# Nanobody mutations against an Acetobacter single-stranded DNA-binding protein

Target, single-stranded DNA-binding protein from Acetobacter (possibly one domain): MPSVHVLTGHIGKNPEVHTFESGKQKASFSVAVNAGYMKDGEWQDETDWHDVVTFSPELIEKLTANPVKGRLVQVTGPLKPRKYTKQGESSPRTSWETIAFSRASVVFLGGKNTENDGGDNAG

Starting nanobody, numbered sequentially along the chain: QVQLVESGGGSVQAGGSLRLSCAASGYTFDTGDYAWFRQAPGKGDERVAVILLVLGRTNYADSVKGRFTISQDNAKNTVYLQMNSLKPEDTALYYCASKEATPSSRSYSNWGQGTQVTVSS

Here is the predicted structure of the unmutated complex.
Amino acid sequence: MPSVHVLTGHIGKNPEVHTFESGKQKASFSVAVNAGYMKDGEWQDETDWHDVVTFSPELIEKLTANPVKGRLVQVTGPLKPRKYTKQGESSPRTSWETIAFSRASVVFLGGKNTENDGGDNAG
Amino acid sequence: QVQLVESGGGSVQAGGSLRLSCAASGYTFDTGDYAWFRQAPGKGDERVAVILLVLGRTNYADSVKGRFTISQDNAKNTVYLQMNSLKPEDTALYYCASKEATPSSRSYSNWGQGTQVTVSS
């Protein structure tokens, strides 16, 4: 059984889309998750950011049809490490990404919208 | 990266008000969270207010609740701190900071140089 990562939060920026020479696409975005905690009797609001990546054409179409910045979403998919080498460095770094495999892997949740909203919740 | 420039500091008598501005600029503008910190002489830094731009939340230190208000103007890429009912203990260097919207950014990575606020009795 693969691992499952479920996160609920707000999309930080509209997705970045990369198109490979083959014509296949990758979209990436970040999700802000509330990570508040108590410190010395005072509540501390904090944001935990999570990266999400998809290669699904159907999901990319859903994410790019309208602006999605600020939309409340639930994302479901495995958490995967990716190794990369930052320009100017000789050692690889690891980043952690939630992989959204299908149109259903990202669900827009109802309620108030802090940004313009495309209104598509049917998927 | 993001550059932060504060303004609006100065001297004021106790009970007065000031409004600080933190203007953000840079090659890539991307803001997750903005905060105001202050440092009084001989004391450590205190985070007095934070605004989570994407989550739409604000939070205040108990010492300033009800007197200070953090807000934003997205068209001007500016975060404000409205300080009312100022007290002599509010005297400090006030500076803003930002945390980028990425998983690798666990602490404030951009800091302003600060603006002095002096509250006299």
């Amino acid at each position: 059984m693969p691992s499952v990562h479920v996160l609920t939060g707000h999309i930080g920026k509209n997705p970045e889309v990369h198109t490979f020479e083959s014509g296949k696409q990758k979209a990436s975005f970040s999700v802000a998750v509330n990570a508040g905690y108590m410190k010395d009797g005072e509540w501390q609001d904090e944001t935990d950011w999570h990266d999400v990546v998809t290669f699904s054409p159907e999901l990319i179409e859903k994410l790019t049809a309208n602006p999605v910045k600020g939309r409340l979403v639930q994302v479901t998919g495995p958490l995967k490490p990716r190794k990369y080498t930052k320009q100017g460095e000789s050692s690889p770094r690891t980043s952690w990404e939630t992989i959204a495999f299908s149109r259903a892997s990202v669900v827009f949740l109802g309620g108030k919208n802090t940004e313009n909203d495309g209104g598509d919740n049917a998927g | 990266q993001v550059q932060l420039v504060e303004s609006g500091g100065g001297s004021v008598q106790a009970g007065g008000s000031l409004r600080l501005s933190c203007a953000a600029s840079g090659y890539t503008f991307d803001t997750g969270d903005y905060a105001w910190f202050r440092q009084a002489p001989g004391k450590g830094d205190e985070r007095v207010a934070v605004i989570l731009l994407v989550l739409g939340r604000t939070n205040y230190a108990d010492s300033v609740k009800g007197r200070f208000t953090i807000s934003q103007d997205n068209a001007k890429n500016t975060v404000y701190l409205q300080m009312n009912s100022l007290k002599p203990e509010d005297t400090a260097l006030y500076y803003c900071a930002s945390k980028e919207a990425t998983p690798s950014s666990r602490s404030y990575s951009n800091w302003g140089q600060g603006t002095q606020v002096t509250v006299s009795s």

All structures and effects on binding reported here come from computation, not experiment.

## D to Y at position 30

Per the model, binding after D to Y at position 30 moves downward relative to the starting sequence. Binder D30, in CDR1, has no stable target contact, and the variant cannot be placed reliably. The contacts do not explain the loss.

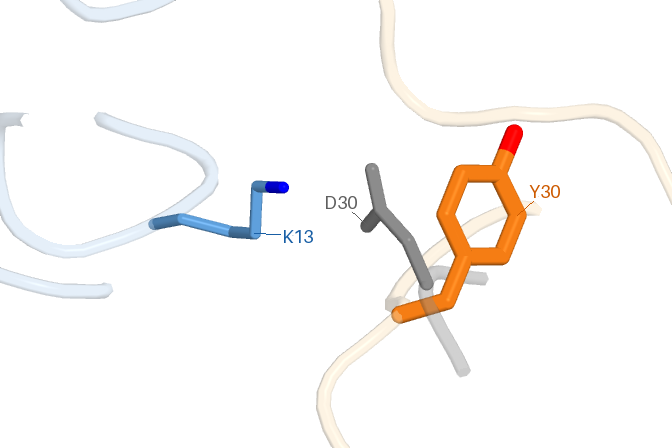
D to Y at position 30 (old side chain gray, new orange), overlaid on the earlier pose near target K13 (blue). Throughout, dashed lines are the polar contacts of just the one model drawn; some don't hold up in repeat predictions, and the text doesn't count them.

## L to V at position 52

The variant with L to V at position 52 shows poorer predicted binding. Binder L52, in CDR2, rests against target D45 and E46, whereas the valine variant has no well-defined pose. The shorter side chain may not reach this surface.

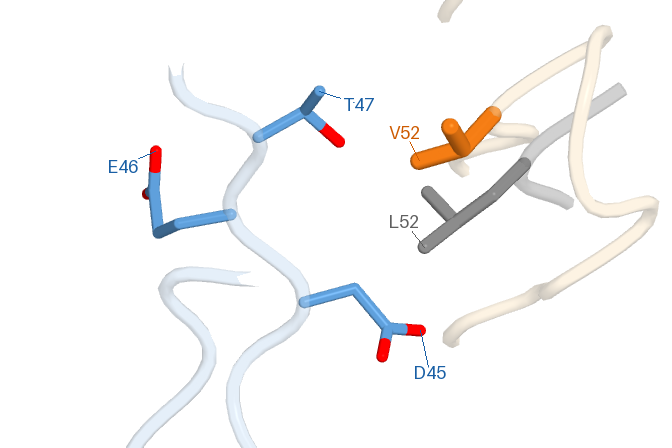
L to V at position 52, with target D45, E46 and T47.

## P to H at position 103

Consider P to H at position 103: predicted affinity is raised. Binder P103, in CDR3, lies against target W49, H50 and D51. H103 instead hydrogen-bonds through its backbone to target D51, and binder N59 gains a bond to the target D45 backbone. Replacing proline frees a backbone NH, a plausible source of the gain. This variant becomes the parent sequence.

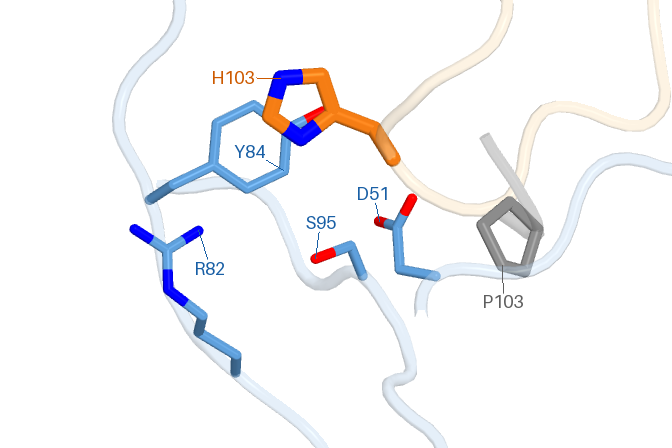
P to H at position 103, with the old binder overlaid on the new pose beside target D51, R82, Y84 and S95.

## Y to A at position 108

With Y to A at position 108, modelled binding strength shrinks sharply, and the pose becomes uncertain. Binder Y108 only grazes target E46, too little to explain the drop. Its ring may instead support the shape of CDR3.

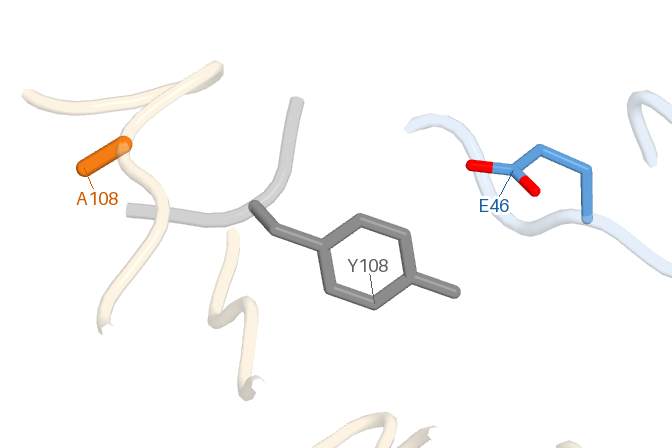
Y to A at position 108, overlaid on the earlier pose near target E46.

## D to L at position 33

In the prediction, D to L at position 33 looks like a large step backward. Binder D33, in CDR1, hydrogen-bonds to target T47. A leucine side chain cannot do so, which may be why the variant finds no reliable placement.

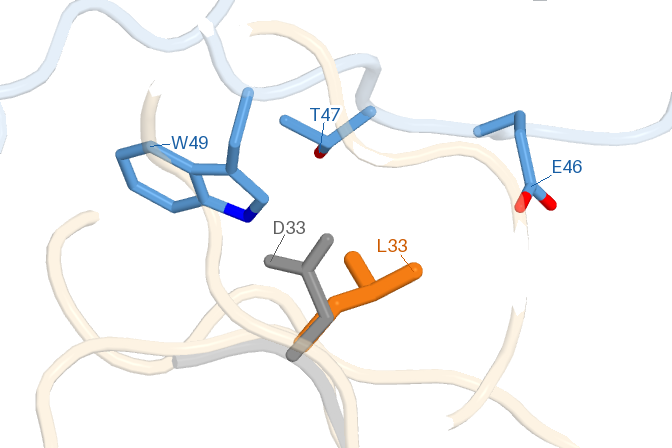
D to L at position 33, overlaid on the earlier pose beside target E46, T47 and W49.

## A to G at position 101, H to N at 103, S to K at 104

Together, A to G at position 101, H to N at 103 and S to K at 104 are predicted to be strongly affinity-reducing. In the parent sequence, A101 sits against target W49, and the A101 and H103 backbones hydrogen-bond to target S30 and D51, respectively. Binder S104 bonds to the target W96 backbone. The variant has no dependable pose, and no single mutation can be blamed.

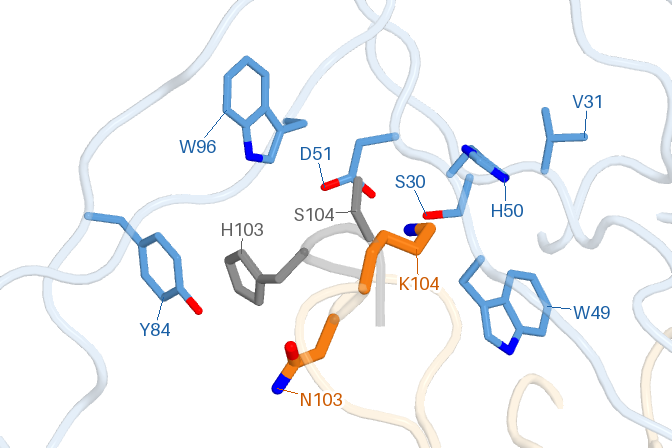
H to N at position 103 and S to K at 104, overlaid on the earlier pose near target W49, D51, Y84 and W96.

## K to L at position 99

Computed binding after K to L at position 99 moves far downward. Binder K99, in CDR3, forms a salt bridge with target E46, hydrogen-bonds to the target T47 backbone and leans on target W49. Leucine lacks the amine needed for both polar contacts, which probably accounts for the unresolved pose.

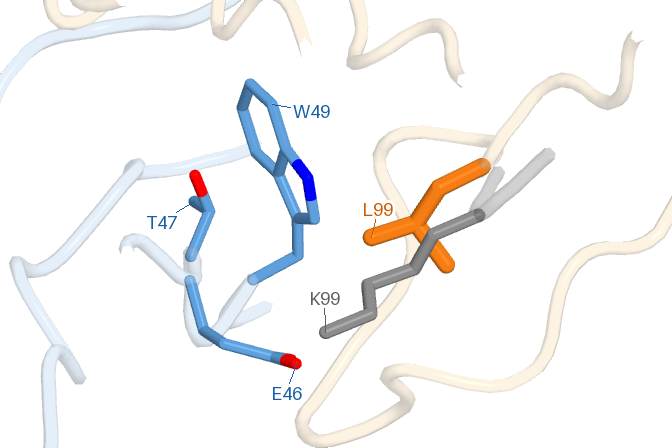
K to L at position 99, with target E46, T47 and W49.

## T to D at position 31, T to R at 102, R to K at 106

The variant with T to D at position 31, T to R at 102 and R to K at 106 shows better predicted binding. Binder T31 touches target G12, whereas D31 lies against the oppositely charged target K13. Binder T102 skims target W49 and D51, while R102 brings a like charge near target K13. Both R106 and K106 rest on target D48. The source of the gain is not isolated, and all three mutations enter the parent sequence.

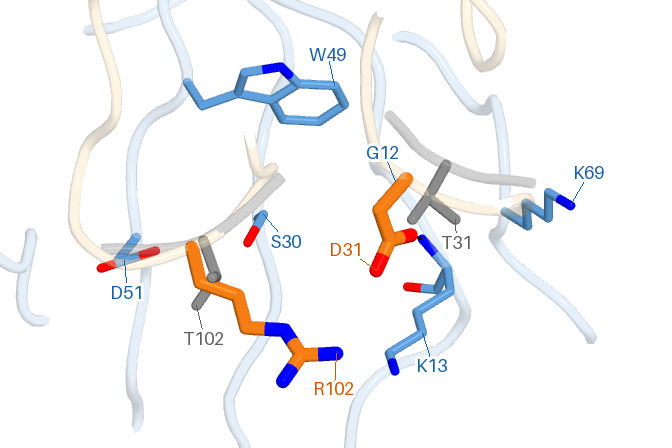
T to D at position 31 and T to R at 102, with target G12, K13, W49 and D51.

## S to P at position 104

Consider S to P at position 104: predicted affinity is greatly lowered, with no settled pose. Binder S104 hydrogen-bonds through its backbone to target D51 and also bonds to the target W96 backbone. Proline has neither a backbone NH nor a hydroxyl, so it probably cannot sustain this arrangement.

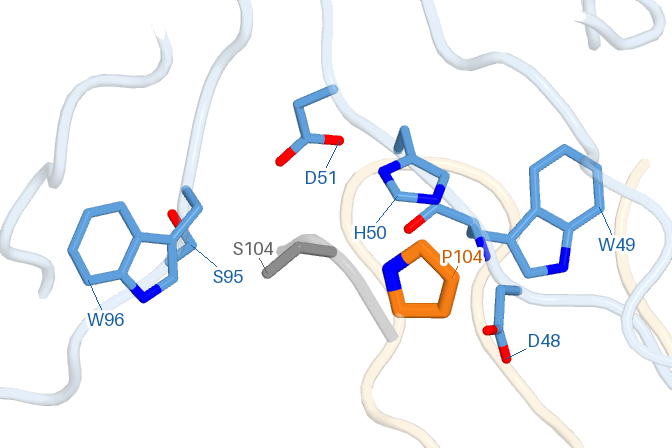
S to P at position 104, overlaid on the earlier pose near target W49, D51 and W96.

## V to Y at position 50

With V to Y at position 50, modelled binding strength grows. Binder V50, in CDR2, scarcely reaches target D45, whereas Y50 lies against it and hydrogen-bonds to target T47. A long ring tipped with a hydroxyl appears to suit this gap.

Nearby, binder D33 loses its bond to target T47 and approaches the like-charged target E46. Binder L52 gains contact with target A32 and W49, while binder V54 leaves that tryptophan. Y50 joins the parent sequence.

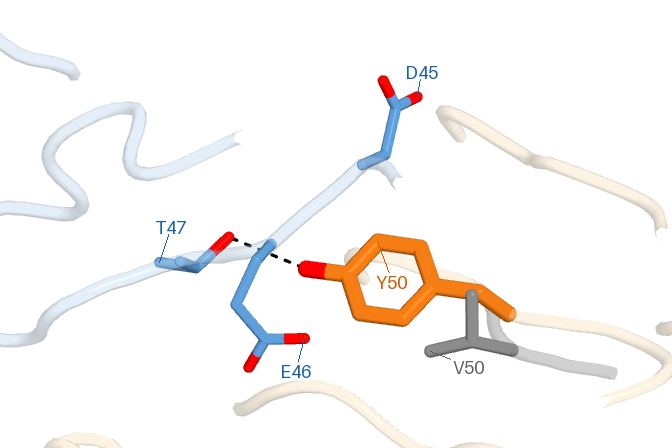
V to Y at position 50, with target D45, E46 and T47.

## L to S at position 55, R to F at 102, S to D at 104

Combining L to S at position 55, R to F at 102 and S to D at 104 looks like a major setback in the prediction. Binder S55 keeps the leucine's contact with target H10, and F102, like R102, touches the target only lightly. Binder D104 loses the serine's hydrogen bonds to target D51 and W96 and puts a carboxylate near the acidic D51. This is a plausible cause, although the mutations are not separated.

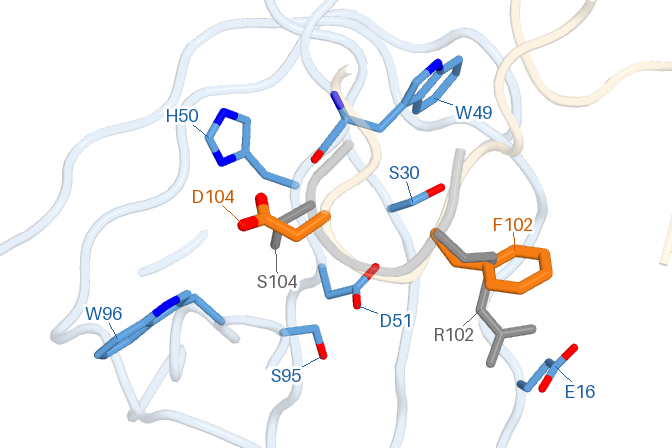
S to D at position 104 and R to F at 102, with target S30, W49, D51 and W96.

## Y to D at position 50

Y to D at position 50 is predicted to be strongly affinity-reducing. Binder D50 retains neither of the tyrosine's contacts with target D45 and T47. Hydrogen bonds from binder D33 to target W49 and from binder R57 to target N34 also disappear. Aspartate is probably too short, and its charge is ill-suited to this acidic stretch.

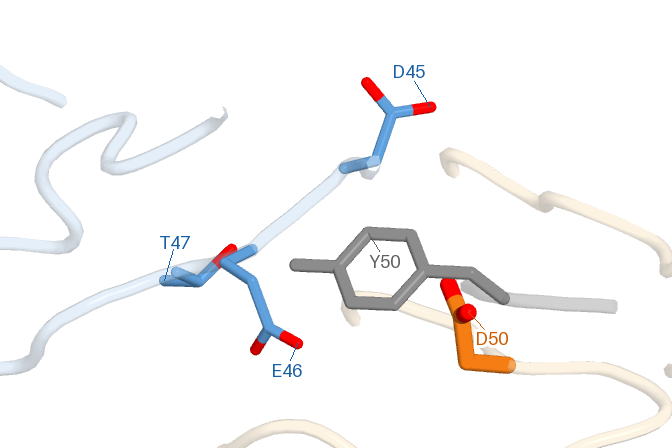
Y to D at position 50, with target D45, E46 and T47.

## R to P at position 102

Per the model, binding after R to P at position 102 moves downward. Binder R102 only brushes target E16, S30 and D51, and P102 just the last of these. However, binder A101 and S104 lose their backbone hydrogen bonds to target S30 and D51, respectively, suggesting that proline distorts the loop.

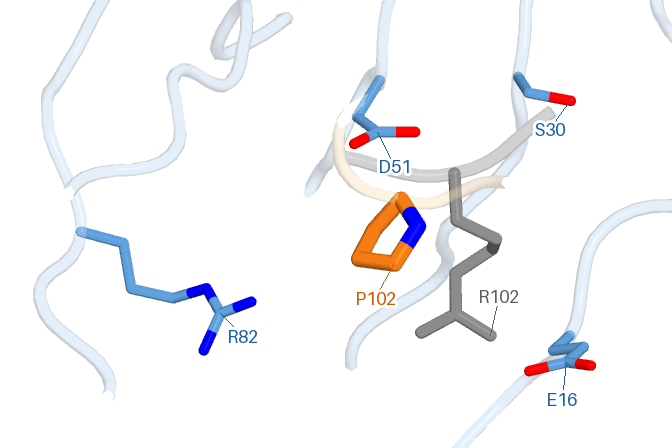
R to P at position 102, with target E16, S30, D51 and R82.

## Y to K at position 27

The variant with Y to K at position 27 shows essentially unchanged predicted binding. Neither side chain at this CDR1 position holds a lasting target contact. Binder D31 gains a salt bridge with target K13 without clear benefit, and the parent sequence keeps Y27.

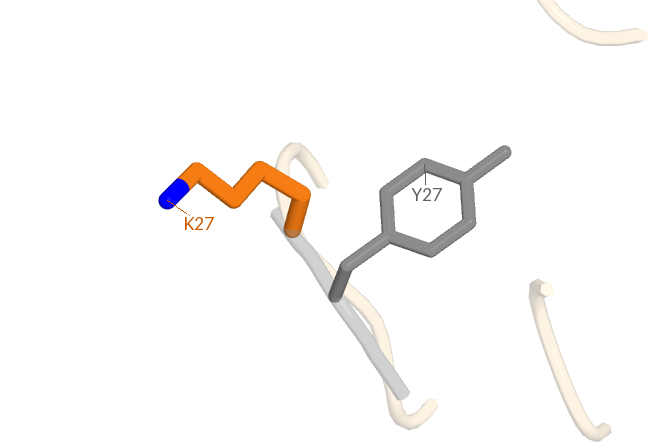
Y to K at position 27, with the old binder overlaid on the new pose and no target residue close enough to draw.

## A to W at position 101

Consider A to W at position 101: predicted affinity is lowered. Binder W101 covers target S30, W49 and D51 but lacks the alanine's backbone hydrogen bond to S30. Binder H103 and S104 lose their backbone bonds to target D51, as does binder S105 to target W49. The bulky ring probably displaces CDR3, and a new salt bridge between binder K106 and target D48 does not compensate.

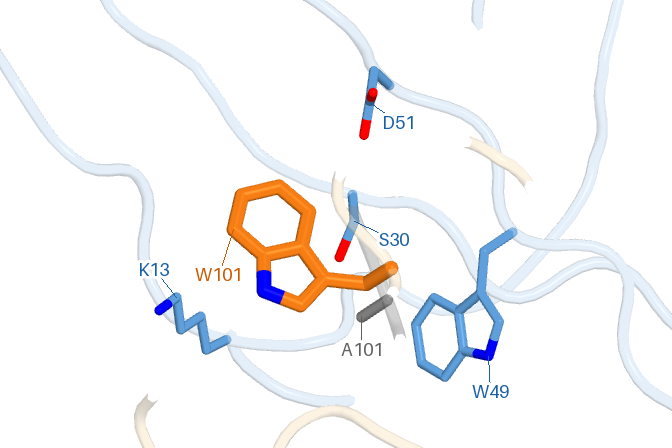
A to W at position 101, with target K13, S30, W49 and D51.

## L to V at position 52, L to I at 55, E to N at 100

With L to V at position 52, L to I at 55 and E to N at 100, modelled binding strength shrinks markedly. Binder V52 gives up the leucine's packing against target A32 and W49 and merely grazes target T47. Binder I55 still meets target H10, and N100, like E100, skims target W49. The earlier loss with valine alone points to position 52, though the other mutations may contribute.

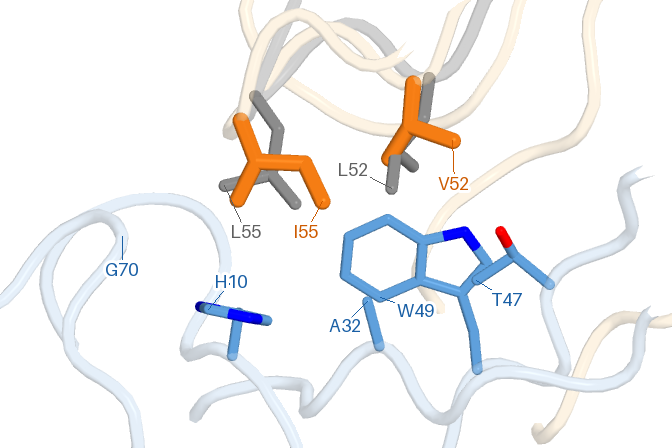
L to V at position 52 and L to I at 55, with target H10, A32, T47 and W49.

## Final design and target preferences

The best design carries D31, Y50, R102, H103 and K106. It has a confidently modelled interface and far better predicted binding than the starting nanobody.

Final sequence: QVQLVESGGGSVQAGGSLRLSCAASGYTFDDGDYAWFRQAPGKGDERVAYILLVLGRTNYADSVKGRFTISQDNAKNTVYLQMNSLKPEDTALYYCASKEARHSSKSYSNWGQGTQVTVSS

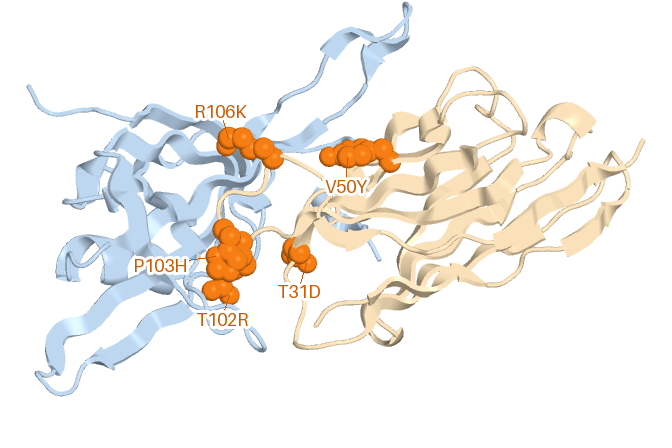
The final complex, with the target pale blue, the binder pale orange and side chains that differ from the start as orange spheres.

The predictions favor a binder that meets the target's acidic D45 to D51 stretch with hydrogen bonds and well-fitted side chains. Binder K99 supplies a positive charge for target E46, Y50 a ring and hydroxyl for target D45 and T47, and L52 hydrophobic reach to target A32 and W49. Position 33 does better with aspartate than leucine, and position 108 with tyrosine than alanine.

In CDR3, the predictions favor small residues at 101 and 104 (alanine and serine) and histidine at 103, preserving backbone hydrogen bonds to target S30, W49 and D51. Binder D31, R102 and K106 are supported only as a group. The changes to avoid are proline at binder positions 102 to 104, tryptophan at 101, aspartate at 50, tyrosine at 30, shortening L52 and removing the charge at 99.